Client: The target is a putative heavy metal transporter from Gluconacetobacter diazotrophicus, possibly just one domain: MNSRARAIRNGLRHRKDGAMDAITLKIGGMTCDGCASAVQKALERTNGVSTASVSMTPAPRAAVTYDPNLATPATLCTAVQDAGYDVTV

The starting design is a 90-residue minibinder: SARELRRSIRKAIRSVRKAIKEMDRLLKKMPPSEDKEALEDFRNPLKDLIKHLEKEEDEEELKALEKHAYKRMAAAEKLMRRIRKKMAQQ

Computed backbone of the complex, before any changes:
Amino acid sequence: MNSRARAIRNGLRHRKDGAMDAITLKIGGMTCDGCASAVQKALERTNGVSTASVSMTPAPRAAVTYDPNLATPATLCTAVQDAGYDVTV
Amino acid sequence: SARELRRSIRKAIRSVRKAIKEMDRLLKKMPPSEDKEALEDFRNPLKDLIKHLEKEEDEEELKALEKHAYKRMAAAEKLMRRIRKKMAQQ
């Protein structure tokens, strides 16, 4: 198990330049297929985001990989909120 | 009551339609840009939301859709304000 995966599982933040971080955001208010696409696009256009994958099962969530020098969990949450959805980490 | 909920839902639908109209007016003024794409991406799911509000029969799901519609409208106002500010500064 590499340190990147363990840090994500334990909530540990790491600061390596050039390394991508991953986070799962819990999304509220997603009630339709078009909503999942809207959240995915909002995250994808956020500076620092590499990938965003939105899933509805078992519960609505977004798996995001991002450059921690350019984005933070807070900026990712803001992007989801600006699209009109509830979000928690 | 079911009657009060249906009236509230019709009001929400009218509000979402009005927001879509305001977004369409802004989009007509905007040059091709990332902001235009973002506003289009914001607007298009609202059309789907209206369809769901019109077709959903379960009262708990309708209440959830209504709550979501008002959150989307608040976000729409914020997004349009940011876009208008940027255009005024150009």

Where is the site?

Consultant: It spans the target's loop residues Gly29, Thr31, Cys32, Gly84 and Tyr85, helical stretches from Gly34 to Arg45 and Gln81 to Ala83, and Asp86 on a strand. Structures and outcomes here are computed predictions, not measurements. We compare each design with the best so far, the parent sequence, beginning with one that has no reliable placement on the target.

Client: What does D48E+K63A do to binding?

Consultant: Improvement, as predicted. A defined complex emerges, with Glu48 on binder helix 2 against target Cys32, while Ala63 on helix 3 makes no lasting contact. Glutamate's extra reach may help, though neither edit is isolated. Both carry forward.

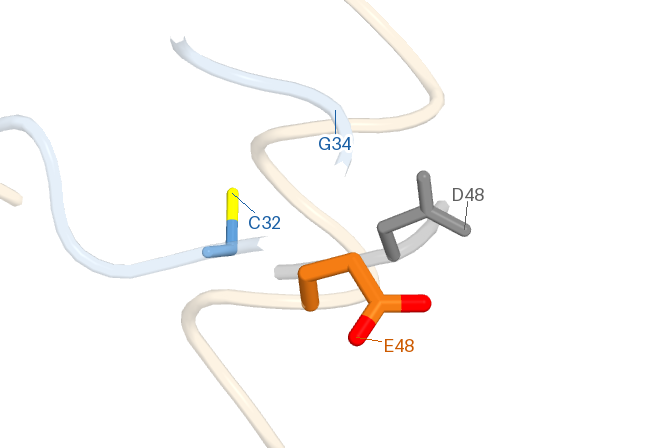
D48E beside target Cys32 and Gly34, with the old side chain gray, the new orange and target residues blue. Throughout, dashed lines are the polar contacts of just the one model drawn; only those that persist from model to model count as bonds in the text.

Client: If we introduce E48N+R72Y, should the binder improve?

Consultant: No, expect a large decline. In the parent sequence, Glu48 touches target Cys32, and Arg72 on helix 3 lies against target Gly84 and Tyr85, hydrogen-bonding to the latter. With shorter asparagine and rigid tyrosine, the placement becomes uncertain. Either could be responsible.

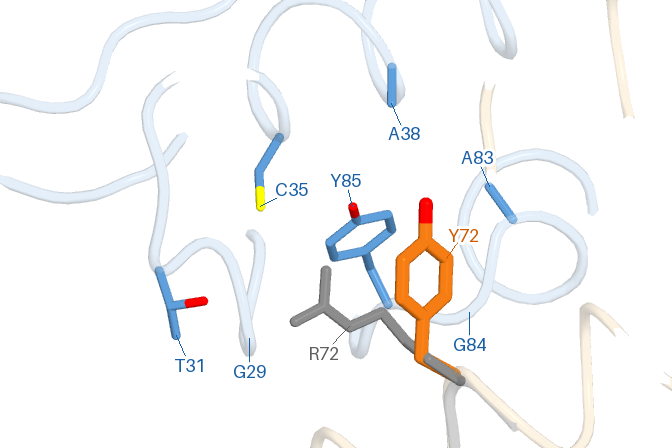
R72Y overlaid on the parent pose, near target Gly29, Gly84 and Tyr85.

Client: With F42S+L49F as the only difference, would binding stay the same?

Consultant: Yes, roughly, in the prediction. On helix 2, serine gives up Phe42's contact with target Ala83, while Phe49 only grazes target Gly29 and Thr31. Binder Pro45 and His52 lose contacts, perhaps offset by a new salt bridge from binder Arg82 to target Asp82. The parent sequence stays.

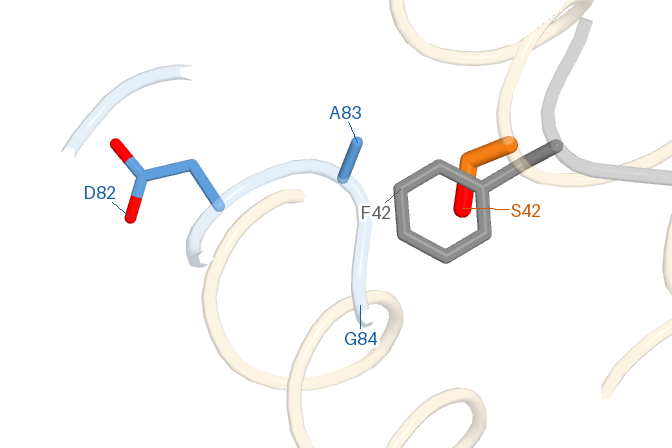
F42S beside target Asp82, Ala83 and Gly84.

Client: Rate E34L as positive, negative or null for affinity.

Consultant: Strongly negative, the prediction says. The complex loses definition, although Glu34 on binder helix 2 has no stable target contact to lose. The contacts don't explain this.

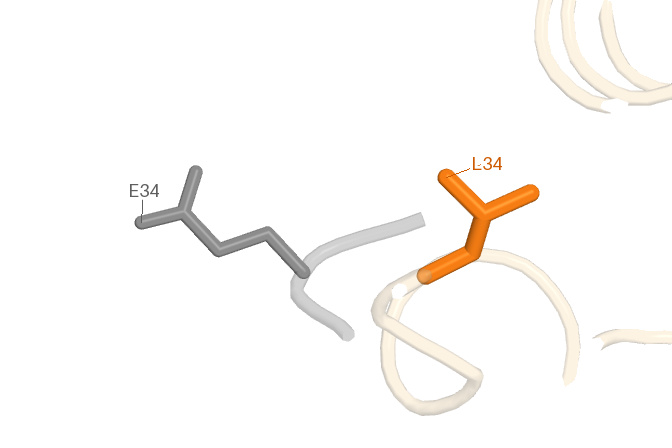
E34L overlaid on the parent pose, with no target residue close enough to draw.

Client: A verdict on R72L?

Consultant: Improvement is predicted. Leucine still rests on target Gly84 and Tyr85, so a nonpolar side chain can apparently serve without arginine's hydrogen bond. Binder His68 gains contact with Tyr85 and binder Asp41 with target Lys41, though binder His52 loses its backbone hydrogen bond to target Thr31. Leu72 carries forward.

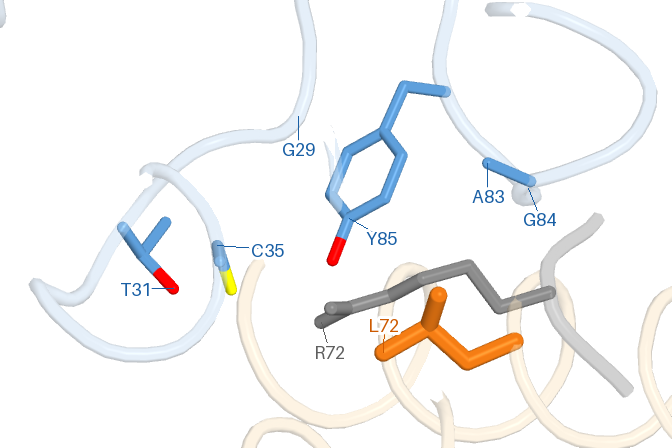
R72L near target Gly29, Gly84 and Tyr85.

Client: Should we expect A75V to help?

Consultant: No, expect a steep decline. Ala75 on helix 3 just brushes target Asp82, Ala83 and Gly84, and with valine there is no dependable placement. Its branched side chain probably crowds this close approach.

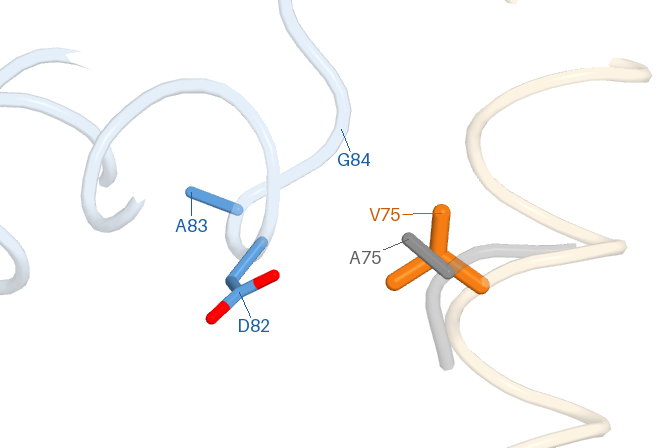
A75V facing target Asp82, Ala83 and Gly84.

Client: Would P45V alone leave binding unchanged?

Consultant: No, predicted binding falls sharply. Pro45 on helix 2 sits against target Gly34 and Cys35, whereas the valine design finds no convincing position. Proline's compact ring, or the backbone shape it imposes, may suit that surface.

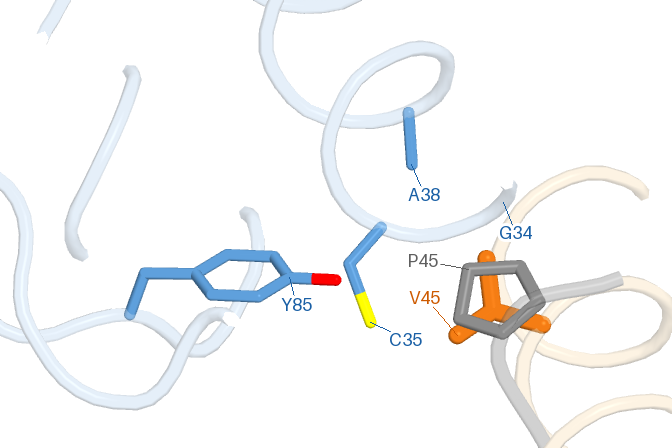
P45V near target Gly34, Cys35 and Ala38.

Client: How do you rate E48D+H68F?

Consultant: Negative, most likely, with the modelled pose becoming uncertain. In the parent sequence, Glu48 touches target Cys32 and hydrogen-bonds to the Gly34 backbone. His68 on helix 3 touches target Tyr85 and hydrogen-bonds to the Gly29 backbone. Aspartate has less reach and phenylalanine's ring cannot make that bond, so either could matter.

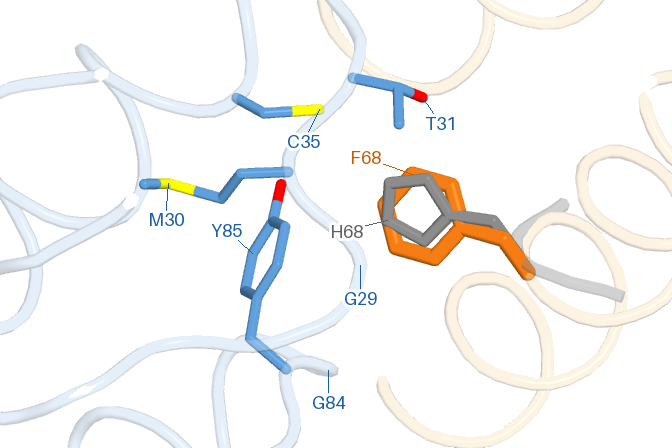
H68F near target Gly29, Thr31 and Tyr85.

Client: And F42L+L49Q?

Consultant: Decline, predicted to be large. Phe42 ordinarily meets target Ala83 and Leu49 skims target Thr31, but this design has no trustworthy placement. Serine is tolerated at 42 alongside Phe49, so polar glutamine at 49 may be the trouble, though the pairs can't establish that.

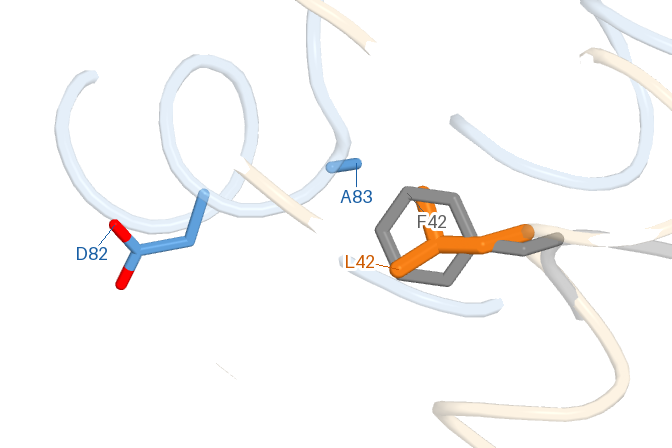
F42L beside target Asp82 and Ala83.

Client: If we introduce P31G+L72R, should the binder improve?

Consultant: Yes, improvement is expected. Restored Arg72 keeps contact with target Tyr85 and hydrogen-bonds to the target's Gly29 backbone, while binder His68 loses that bond and its Tyr85 contact. Binder loop position 31 has no persistent contact either way. Since leucine beats arginine earlier, glycine's flexibility may change what fits, but that is unproven. Both edits carry forward.

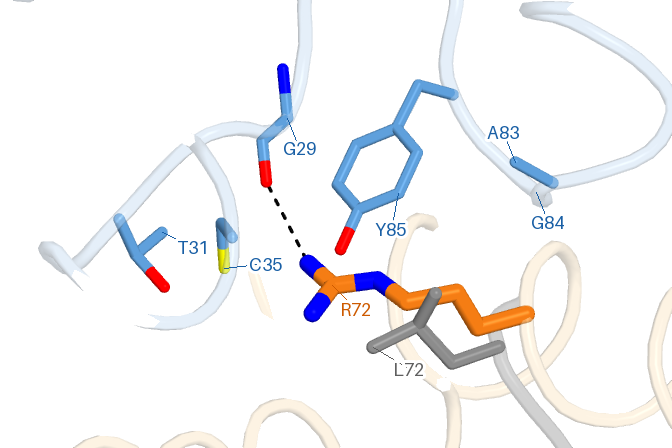
L72R near target Gly29, Gly84 and Tyr85.

Client: Would binding hold steady with K71R+A75F?

Consultant: No, it is predicted to drop greatly, leaving no clear pose. Lys71 on helix 3 lies against target Gly84 and forms a salt bridge with Asp86. Arginine preserves the charge, while phenylalanine adds bulk where Ala75 skims target Gln81 through Gly84. Given the valine result, I suspect crowding, without clearing Arg71.

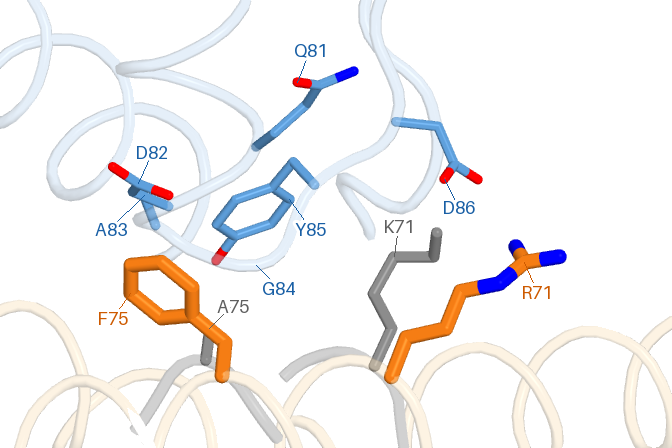
K71R+A75F overlaid on the parent pose, beside target Gln81 through Asp86.

Client: Positive, negative or null for E48R?

Consultant: Very negative, by prediction. Glu48's contact with target Cys32 gives way to an unsettled complex. Arginine is longer and oppositely charged, and either property might be unwelcome beside that loop.

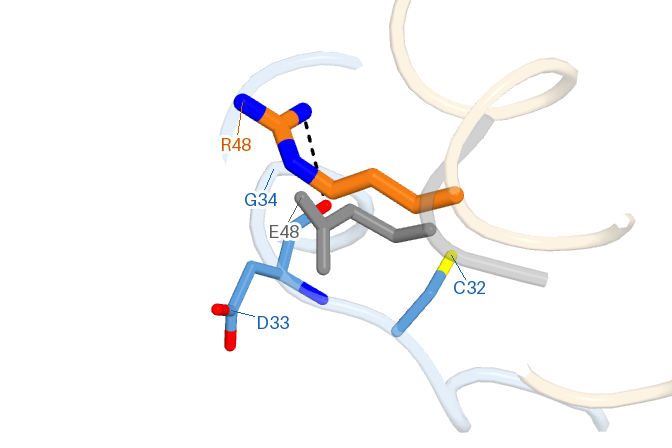
E48R near target Cys32, Asp33 and Gly34.

Client: Sum up D41E.

Consultant: Decline, and a large predicted one. Asp41 on binder helix 2 forms salt bridges with target Lys41 and Arg45. Glutamate retains the charge, yet the placement turns unreliable, suggesting that the acid's exact position matters.

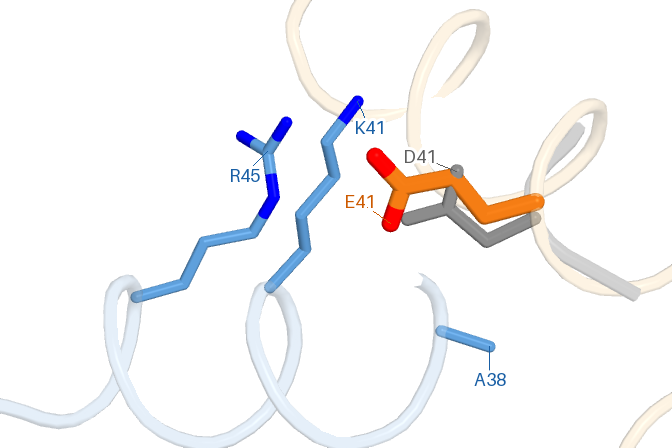
D41E beside target Ala38, Lys41 and Arg45.

Client: Should H52Q improve the binder?

Consultant: Yes, improvement is expected. His52 on helix 2 hydrogen-bonds to target Thr31's backbone. Glutamine keeps that bond and also engages the threonine's side chain, plausibly because its flexible amide can both donate and accept. Gln52 carries forward.

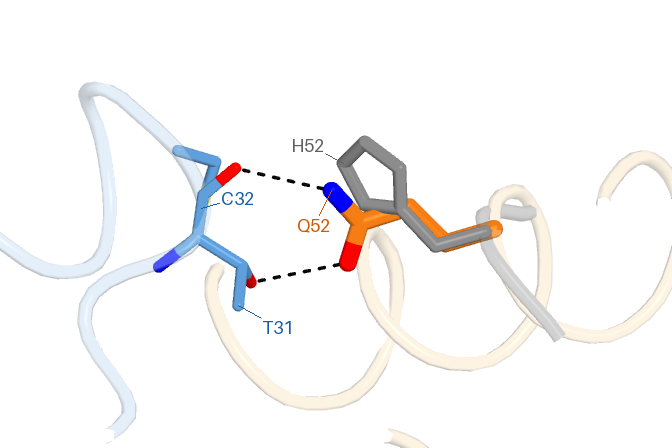
H52Q beside target Thr31 and Cys32.

Client: If only L53M+A64L differed, would binding be the same?

Consultant: No, predicted binding increases. Neither position, on helices 2 and 3 respectively, holds a target contact before or after. Packing within the binder might change, but the contacts offer no explanation. Both carry forward.

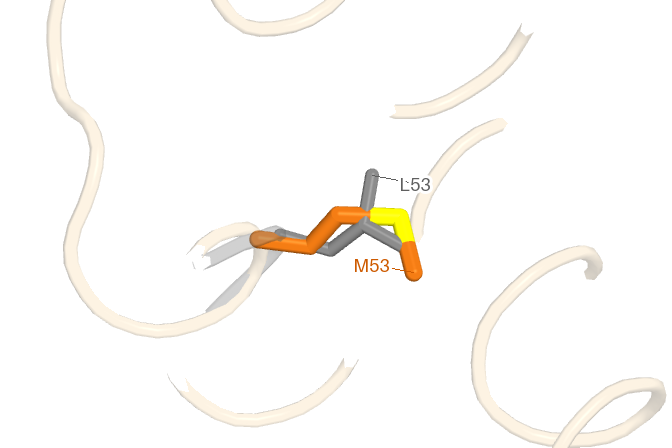
L53M, with no target residue close enough to draw.

Client: Rate P45V in this parent sequence.

Consultant: Strongly negative in the prediction. Valine keeps proline's contact with target Cys35. Binder Glu34 reaches target Arg45, and binder Glu48 bonds to the target's Gly34 backbone. However, binder Lys71 stops lying against target Asp86, and binder Arg72 loses its hydrogen bond to target Tyr85. Proline may help seat both helices together.

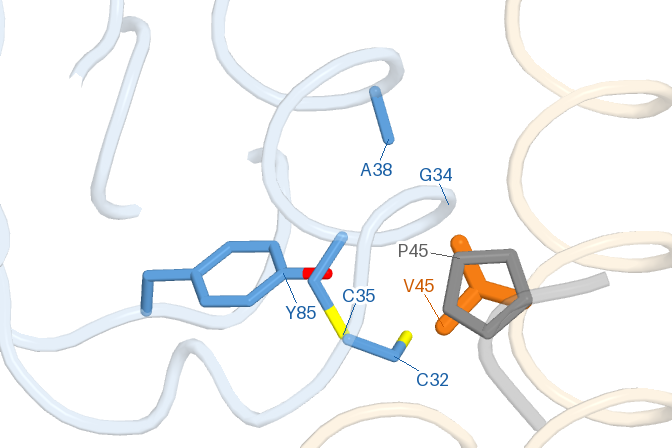
P45V near target Cys32, Gly34 and Cys35.

Client: Which design is best overall?

Consultant: The one carrying P31G+D48E+H52Q+L53M+K63A+A64L, with Arg72 restored. It has a confidently modelled interface and is predicted to bind far better than the start: SARELRRSIRKAIRSVRKAIKEMDRLLKKMGPSEDKEALEDFRNPLKELIKQMEKEEDEEELALLEKHAYKRMAAAEKLMRRIRKKMAQQ

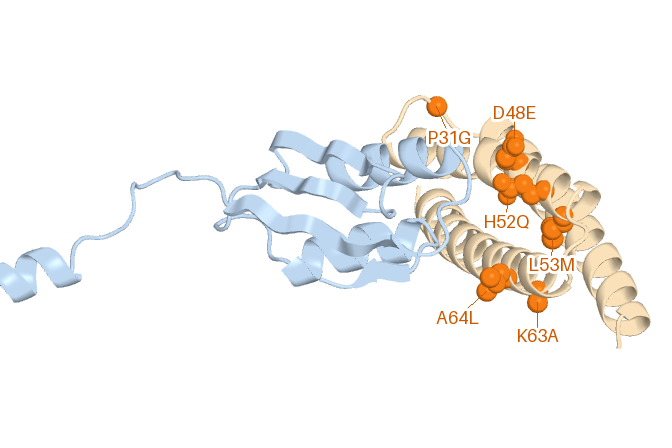
The final complex, with the target pale blue, the binder pale orange and side chains differing from the start as orange spheres.

Client: What does this target want from a binder?

Consultant: On binder helix 2, the predictions favor a short acid, Asp41, facing target Lys41 and Arg45, with Pro45 against target Cys35 and Glu48 against Cys32. They favor an amide, Gln52, to hydrogen-bond with target Thr31. Binder Phe42 covers target Ala83 but appears replaceable in some settings.

On helix 3, the favored design places His68 against target Gly29 and pairs the positive Lys71 and Lys78 with target Asp86 and Asp82, respectively. Position 72 appears to need a side chain that lies along target Gly84 and Tyr85, either leucine or arginine depending on the surrounding sequence. Position 75 should stay small.

The predictions argue against bulk at binder position 75, valine at 45, glutamate at 41 and arginine at 48. They also disfavor leucine at binder position 34, even though the glutamate it replaces has no steady hold on the target.